Side-chain replacements in an antibody Fv against human Lin-28 homolog B

Target, the cold-shock domain of human protein lin-28 homolog B: RGTGHCKWFNVRMGFGFISMINREGSPLDIPVDVFVHQSKLFMEGFRSLKEGEPVEFTFKKSSKGLESIRVTGP

Starting Fv (each chain numbered sequentially, heavy as H: and light as L:, with target residues unprefixed): VH: EVQLVQSGAEVKKPGSSVKVSCKASGGIFSSYEYSWVRQAPGQGLEWMGAINLFMDMLNYAQKFQGRVTITADESTSTAYMELSSLRSEDTAVYYCARGSRKSNALDYWGQGTLVTVSS VL: NFMLTQPHSVSESPGKTVTISCTRSSGSIGSGPVQWYQQRPGSAPTTVIYENSKRPSGVPDRFSGSIDSSSNSASLTISGLKTEDEADYYCQSVDLSTTSLIFGGGTKLTVL

Computed backbone of the complex, before any changes:
Amino acid sequence: RGTGHCKWFNVRMGFGFISMINREGSPLDIPVDVFVHQSKLFMEGFRSLKEGEPVEFTFKKSSKGLESIRVTGP
Amino acid sequence: EVQLVQSGAEVKKPGSSVKVSCKASGGIFSSYEYSWVRQAPGQGLEWMGAINLFMDMLNYAQKFQGRVTITADESTSTAYMELSSLRSEDTAVYYCARGSRKSNALDYWGQGTLVTVSS
Amino acid sequence: NFMLTQPHSVSESPGKTVTISCTRSSGSIGSGPVQWYQQRPGSAPTTVIYENSKRPSGVPDRFSGSIDSSSNSASLTISGLKTEDEADYYCQSVDLSTTSLIFGGGTKLTVL
């Protein structure tokens, strides 16, 4: 489980990255990028993120590095 | 340093096919989308389609659907565009271009490949 | 897909300001970010504006971009025109319904 903010999201391609700043309740010294696909956004309205938007999420390791499983707002 | 180096000019007869290559260097080849854009002499830019290697997606412009095939070979870091059933109006310079992951800008372009279709 | 319409040509004197329009035929100009490319004769295009108004590193700040929802258009503005700015300029947007990139017809800029 992590928290952070949207680093960027490309609506045309349907993916982006989250900058994780807290992992398992602990702040990270260096933020870690986490891949996010639009299908893992559990929010009202458009399935997208704005740069800087705060998020909470679960994640796993995948071929893309860290990959979001479920992303919500705070 | 990002470079896209395309195959050389070709002269083709109507009804034949052409396959243009685009060898990429600089960065991780499989992390990007590669677009093909053509420009007929004295005319504007026309997007033909793209292969997104990061998302494993192919998109073709409706105008070229059925005639264009875009592929990639990760072992050689090379993208390809094949256009079949060539007509004289397909005479153009064909560019490959690498898309920005964050934006939809085409940030790096190949030198272009002139394809001339004449009988 | 929608169309992006640009004037065929524009001209202006060195030191002056020119604006090149890019009008979207259907749907909102704001629904797809707009890029602008410069193409000098014999060369591949290069990006001068992305995401409506942002400049890549190395592009002088006399290049600016904007969008206007009331006219459903984007604009590229070049101030302090130099002879080196003489080129073709293309706007480009995205059609999210087809995931296609759409180019405008291009504008030839002549600097006296």
């Amino acid at each position: 489980r992590g928290t952070g903010h949207c680093k960027w999201f490309n609506v045309r391609m349907g993916f982006g990255f989250i900058s994780m700043i807290n992992r398992e309740g602990s702040p990270l010294d260096i933020p870690v990028d986490v891949f996010v696909h639009q299908s893992k956004l559990f929010m009202e309205g458009f399935r997208s993120l704005k740069e800087g938007e705060p998020v909470e999420f679960t994640f796993k390791k995948s071929s893309k590095g860290l990959e979001s499983i479920r992303v919500t707002g705070p | 340093e990002v470079q896209l180096v395309q195959s050389g000019a070709e002269v083709k007869k109507p009804g034949s096919s052409v396959k243009v290559s685009c060898k990429a260097s600089g960065g991780i080849f499989s992390s990007y989308e590669y677009s093909w854009v053509r420009q007929a002499p004295g005319q504007g830019l026309e997007w033909m389609g793209a292969i997104n290697l990061f998302m494993d997606m192919l998109n073709y412009a409706q105008k070229f659907q059925g005639r264009v095939t875009i592929t990639a070979d990760e072992s050689t870091s090379t993208a390809y565009m094949e256009l079949s059933s060539l007509r004289s109006e397909d005479t153009a310079v064909y560019y490959c271009a690498r898309g920005s992951r964050k934006s939809n800008a085409l940030d790096y372009w190949g030198q272009g490949t002139l394809v001339t279709v004449s009988s | 897909n929608f169309m992006l319409t640009q004037p065929h040509s524009v001209s202006e004197s060195p030191g002056k300001t020119v604006t090149i329009s890019c009008t979207r035929s259907s749907g909102s100009i704001g629904s797809g970010p707009v890029q602008w490319y410069q193409q000098r004769p014999g060369s591949a295009p290069t990006t001068v504006i992305y995401e409506n108004s942002k400049r890549p590193s190395g592009v002088p700040d006399r290049f600016s971009g904007s969008i206007d929802s009331s006219s459903n258009s984007a604009s590229l503005t070049i101030s302090g025109l130099k002879t080196e700015d003489e080129a073709d300029y293309y706007c480009q947007s995205v059609d999210l319904s087809t995931t296609s990139l759409i180019f405008g017809g291009g504008t030839k800029l002549t600097v006296l």

All structures and binding effects described here are computed predictions rather than laboratory measurements.

Design 1. In complex with the target, the H:Met55→Phe plus L:Leu101→Ile variant is predicted to have far lower affinity than the starting Fv, which remains the incumbent. H:Met55 lies against the target's Phe15 and Phe35, and L:Leu101 against Arg12. The variant has no reliable pose; a rigid ring may fit poorly where methionine can bend.

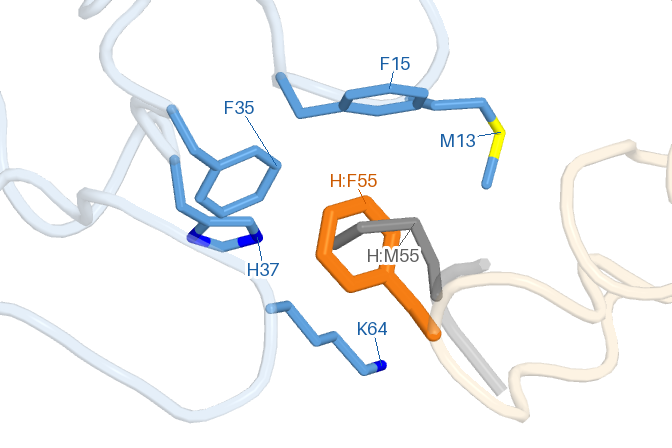
H:Met55→Phe, with the old side chain gray, the new one orange and target residues, including Phe15 and Phe35, blue. Here and below, any dashes link polar atoms that lie close in one sampled model; the text counts only contacts that most of the models share.

Design 2. In terms of predicted binding, H:Met55→Trp with L:Leu96→Val is a large step backward. L:Leu96 normally covers Val11 and Arg12, but this variant cannot be placed with confidence. Crowding near Phe15 and Phe35 is again plausible, although valine's shorter reach could also matter.

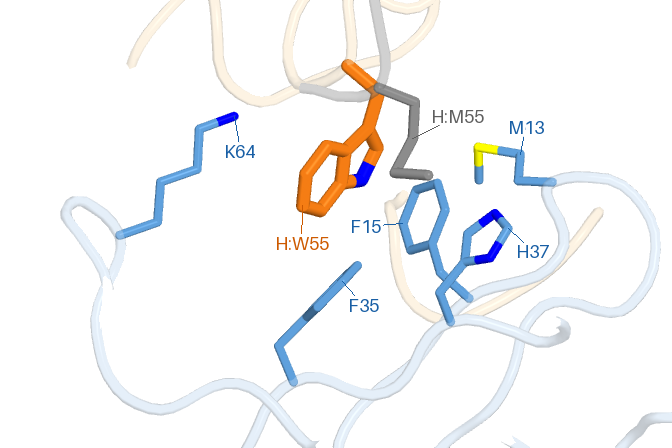
H:Met55→Trp beside the target's Met13, Phe15 and Phe35.

Design 3. Within the binder, L:Thr99→Gly leaves computed affinity about the same and is not kept. Both residues make a backbone hydrogen bond to Arg12, which suggests that the threonine side chain is dispensable.

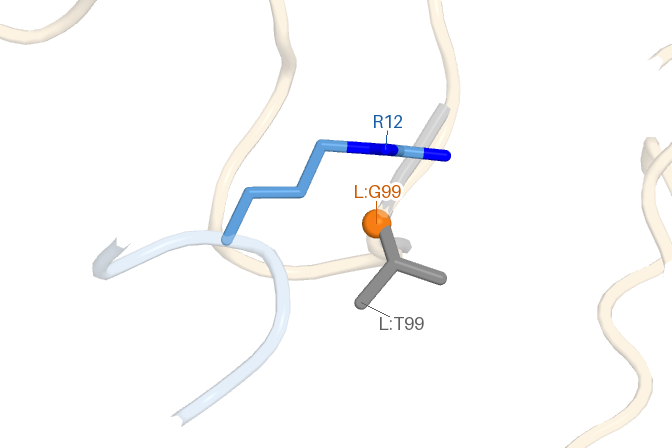
L:Thr99→Gly beside the target's Arg12.

Design 4. For the binder carrying H:Met55→Ile, modelled association is on par with the incumbent, which stays. Isoleucine preserves the hydrophobic contacts with Phe15 and Phe35 and adds Met13. Meanwhile, Phe17 trades contact with H:Arg101 for contact with H:Phe54, so gains and losses may cancel.

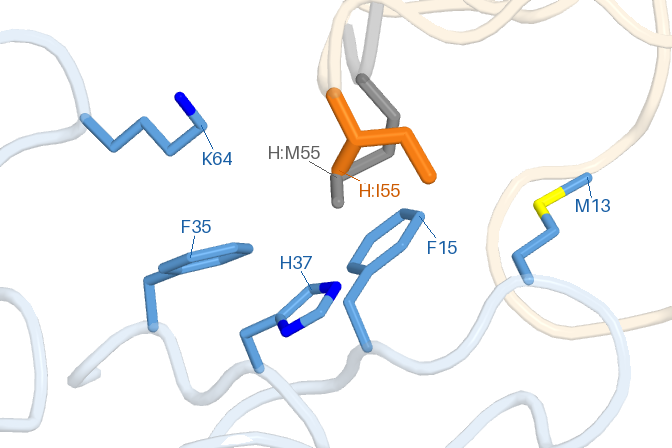
H:Met55→Ile beside the target's Met13, Phe15 and Phe35.

Design 5. The H:Met55→Ile plus L:Leu101→Ile variant is predicted to be slightly affinity-enhancing and becomes the incumbent. H:Ile55 exchanges Phe35 for Met13 while holding Phe15, L:Ile101 still rests on Arg12, and H:Phe54 gains Phe17. Comparison with design 4 points to a small benefit from L:Ile101 in this setting, though its unchanged partner does not explain why.

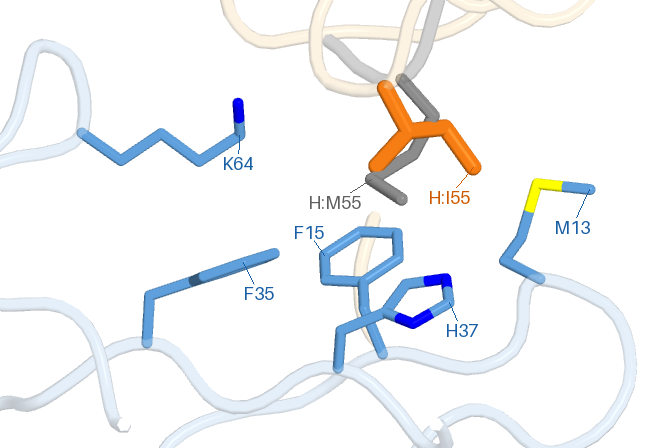
H:Met55→Ile with the target's Met13, Phe15, Phe35, His37 and Lys64.

Design 6. For predicted binding, combining H:Arg101→Trp, H:Asn104→Ser and L:Thr99→Tyr is a major setback. In the incumbent, H:Arg101 lies against Trp8 and Phe17 and makes a backbone hydrogen bond to Asn10, while H:Asn104 and L:Thr99 hydrogen-bond to Arg12. No dependable pose emerges. Arginine's flat, positive end suits aromatic rings, but its loss is only one possible cause.

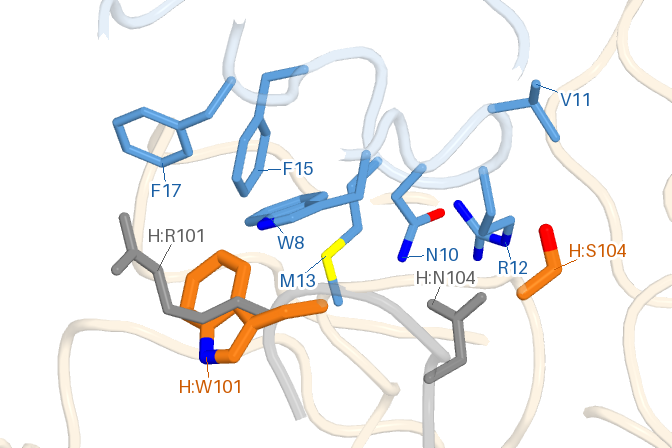
H:Arg101→Trp and H:Asn104→Ser near the target's Trp8, Asn10, Arg12 and Phe17.

Design 7. H:Ser100→Ala increases the binder's expected affinity and is carried forward. Serine only grazes Asn10, and alanine only grazes Met13. Elsewhere, H:Lys102 gains a backbone hydrogen bond to Asn10, and H:Glu33 takes over from H:Asn52 against Met13. The benefit may be indirect, with removal of the hydroxyl letting CDR-H3 settle more favorably.

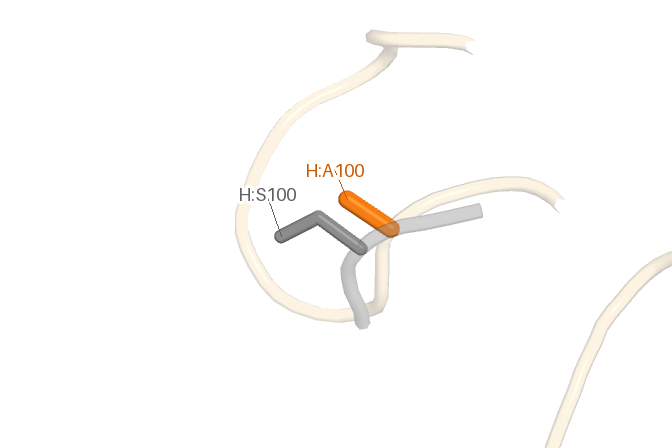
H:Ser100→Ala, with no target residue near enough to draw.

Design 8. With H:Ser103→Asn, L:Gly32→Gln and L:Thr99→Gly, modelled association is favored over the incumbent, and all three are kept. H:Asn103 merely brushes Asn10, L:Gln32 has no steady target contact, and L:Gly99 retains the backbone bond to Arg12. Heavy-chain positions 102 and 103 lose their backbone bonds to Asn10, while H:Arg101 gains Phe15 and H:Asn104 gains a hydrogen bond to Arg12. The loop may be seated better, but no single replacement can take the credit.

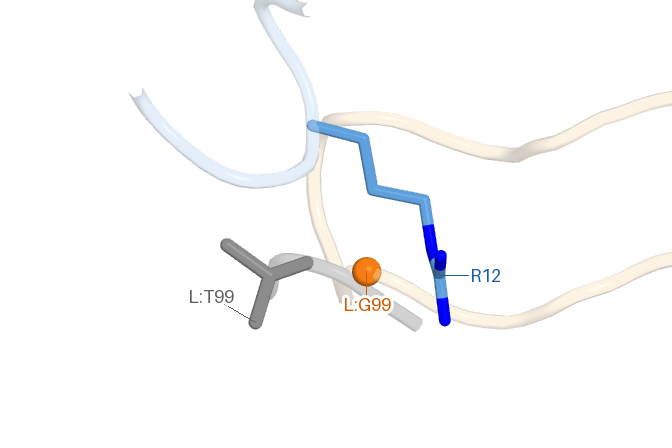
L:Thr99→Gly next to Arg12 of the target.

Design 9. L:Ile101→Asp is predicted to be a strongly affinity-reducing replacement. Isoleucine rests against Arg12, whereas the aspartate variant has no trustworthy pose. An acid might seem a natural partner for arginine, but Arg12 already pairs with H:Glu33. Aspartate probably removes useful nonpolar surface and brings a charge that is costly to bury.

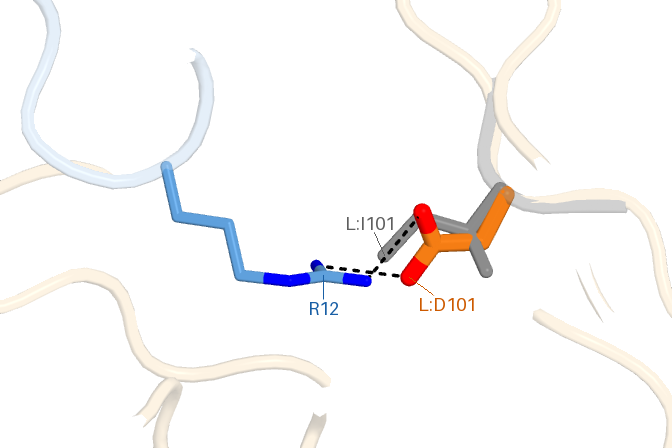
L:Ile101→Asp near the target's Arg12, with the old binder laid onto the new pose.

Design 10. In computed binding, H:Asn52→Leu with H:Arg101→Met is a step backward from the incumbent. Leucine presses on Met13 and Phe15, which asparagine only skims, but H:Ile55 loses Met13 and H:Phe54 loses its backbone bond to Lys64. H:Met101 keeps Trp8, Phe15 and the Asn10 bond but gives up Phe17. The added packing apparently fails to offset these losses.

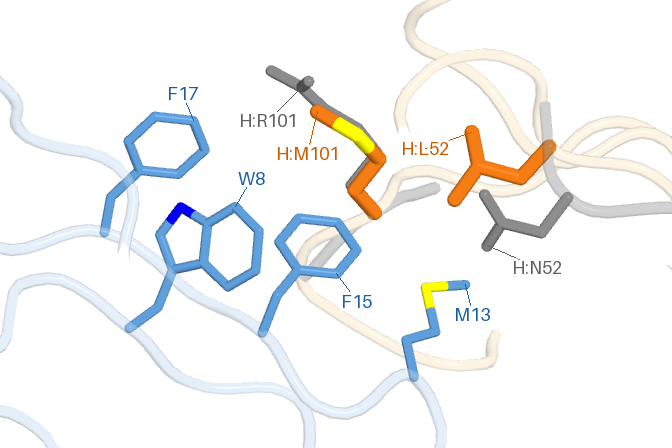
H:Arg101→Met and H:Asn52→Leu near the target's Trp8, Met13, Phe15 and Phe17.

Design 11. Together, H:Phe54→Trp and L:Leu96→Trp do not appreciably alter predicted affinity, and the incumbent stands. H:Trp54 keeps phenylalanine's contacts with Phe15, Phe17, Phe35 and Lys64. L:Trp96 adds Phe46 to Val11 and Arg12, while H:Asn104 stops packing against Arg12. Both sites seem to accept larger rings, without net benefit.

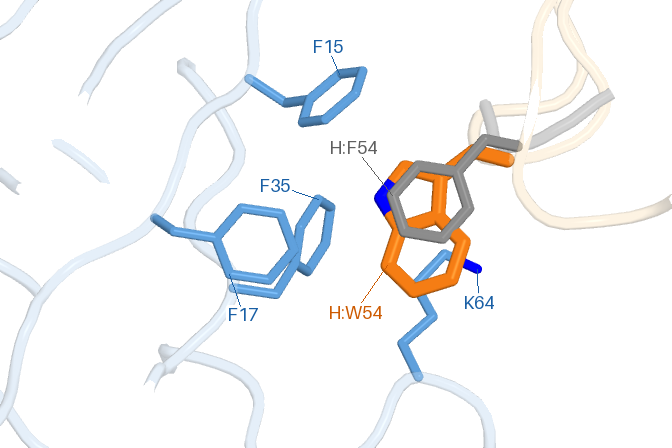
H:Phe54→Trp among the target's Phe15, Phe17, Phe35 and Lys64.

Design 12. For the binder carrying H:Asn52→Leu and H:Phe54→Leu, predicted association is heavily disfavored relative to the incumbent. H:Leu52 again meets Met13 and Phe15, but H:Leu54 lacks the Phe17 contact and the Lys64 backbone bond, and H:Arg101 loses Phe15 and Phe17. Leucine may cover this aromatic patch less well than a ring, though the two replacements cannot be separated.

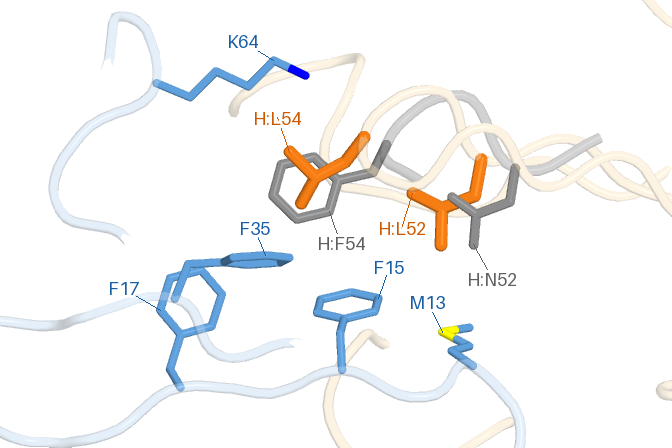
H:Phe54→Leu and H:Asn52→Leu near the target's Met13, Phe15, Phe17 and Phe35.

Design 13. The H:Lys102→Val plus H:Asn104→Val variant is computed to be sharply affinity-reducing. H:Lys102 lies along Trp8, and H:Asn104 hydrogen-bonds to Asn10 and Arg12. Valine offers neither lysine's reach nor asparagine's polar amide, which may be why no convincing pose is found.

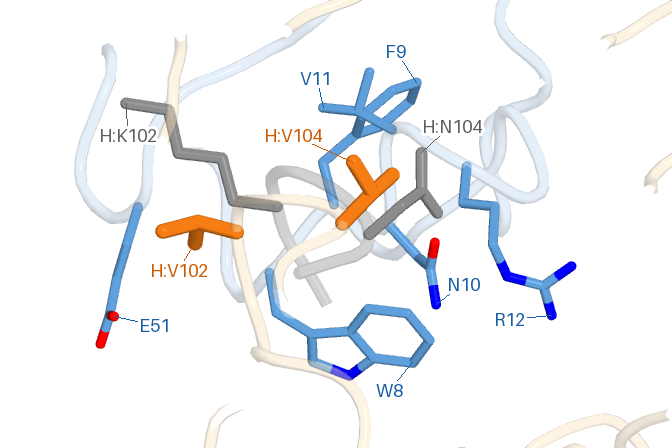
H:Lys102→Val and H:Asn104→Val near the target's Trp8, Asn10 and Arg12, with the old binder laid onto the new pose.

Design 14. In terms of modelled binding, H:Asn52→Leu with L:Ser100→Asp is a loss relative to the incumbent. H:Leu52 contacts Phe15 more closely, but H:Arg101 again loses Phe15 and Phe17. Light-chain position 100 has no steady target contact before or after. This hints that leucine disturbs neighboring packing, although the new charge could also contribute.

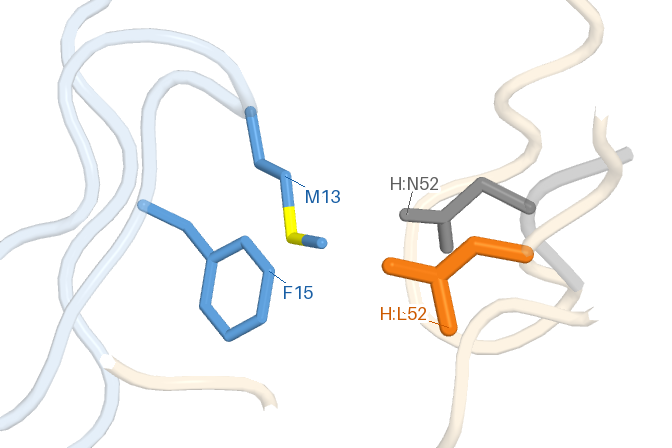
H:Asn52→Leu beside the target's Met13 and Phe15.

Design 15. Combining H:Phe54→Leu, H:Ala100→Thr and H:Arg101→Glu greatly decreases expected affinity. The variant has no reliable pose from which to read contacts. It alters both residues covering Phe17, and a negative glutamate should suit aromatic faces poorly. Threonine may also unsettle the loop.

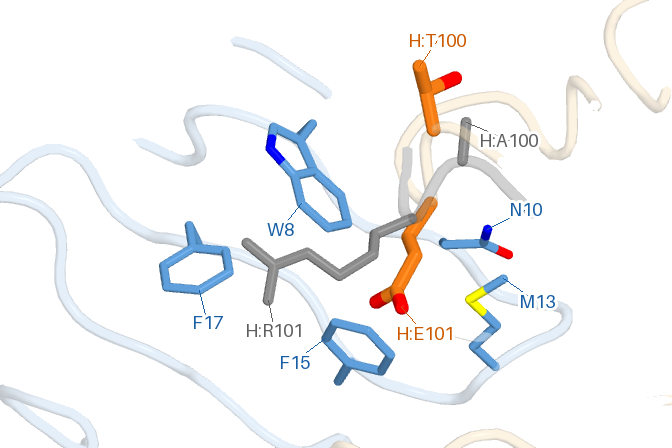
H:Arg101→Glu and H:Ala100→Thr near the target's Trp8, Asn10, Phe15 and Phe17.

Design 16. With H:Phe54→Ala, H:Arg101→Met and H:Asn104→Leu, association is predicted to be far less favorable than for the incumbent. The placement is uncertain, but the replacements remove a ring and a cation from the aromatic patch, and an amide from beside Asn10 and Arg12. Any of these losses could contribute.

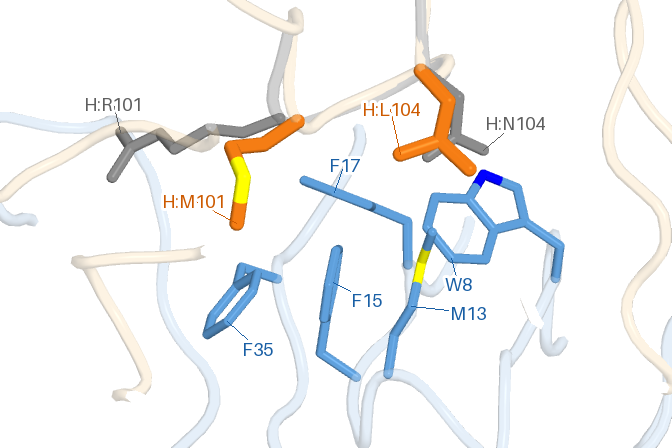
H:Arg101→Met and H:Asn104→Leu near the target's Trp8, Phe15 and Phe17, with the old binder laid onto the new pose.

The best overall is design 8, which carries H:Met55→Ile, H:Ser100→Ala, H:Ser103→Asn, L:Gly32→Gln, L:Thr99→Gly and L:Leu101→Ile. It is predicted to bind far better than the starting Fv, and its interface is modelled with moderate confidence.

Its sequence: VH: EVQLVQSGAEVKKPGSSVKVSCKASGGIFSSYEYSWVRQAPGQGLEWMGAINLFIDMLNYAQKFQGRVTITADESTSTAYMELSSLRSEDTAVYYCARGARKNNALDYWGQGTLVTVSS VL: NFMLTQPHSVSESPGKTVTISCTRSSGSIGSQPVQWYQQRPGSAPTTVIYENSKRPSGVPDRFSGSIDSSSNSASLTISGLKTEDEADYYCQSVDLSTGSIIFGGGTKLTVL

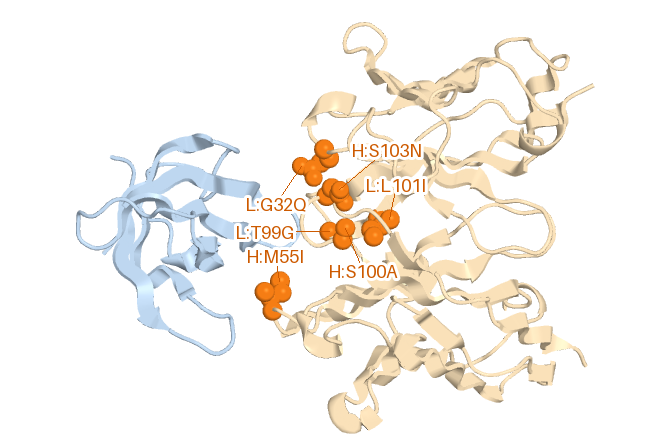
The final complex, with the target pale blue, the binder pale orange and side chains that differ from the start as orange spheres.

The predictions favor a binder that covers the target's aromatic strand residues, Trp8, Phe15, Phe17 and Phe35. On the heavy chain, that means an aromatic ring at 54, arginine at 101, lysine at 102 and a medium-sized hydrophobic residue at 55. Alanine is preferred to serine at heavy-chain position 100, despite scarcely meeting the target.

They also favor enclosing Arg12 in the neighboring target loop. H:Glu33 supplies the salt bridge, H:Asn104 and the backbone of L:Gly99 supply hydrogen bonds, and L:Val94, L:Leu96 and L:Ile101 supply nonpolar packing.

The clearest thing to avoid is aspartate at light-chain position 101. Evidence from combined replacements, which is less certain, also argues on the heavy chain against rings at 55, leucine at 52, smaller aliphatic residues at 54, and giving up H:Arg101 or H:Asn104.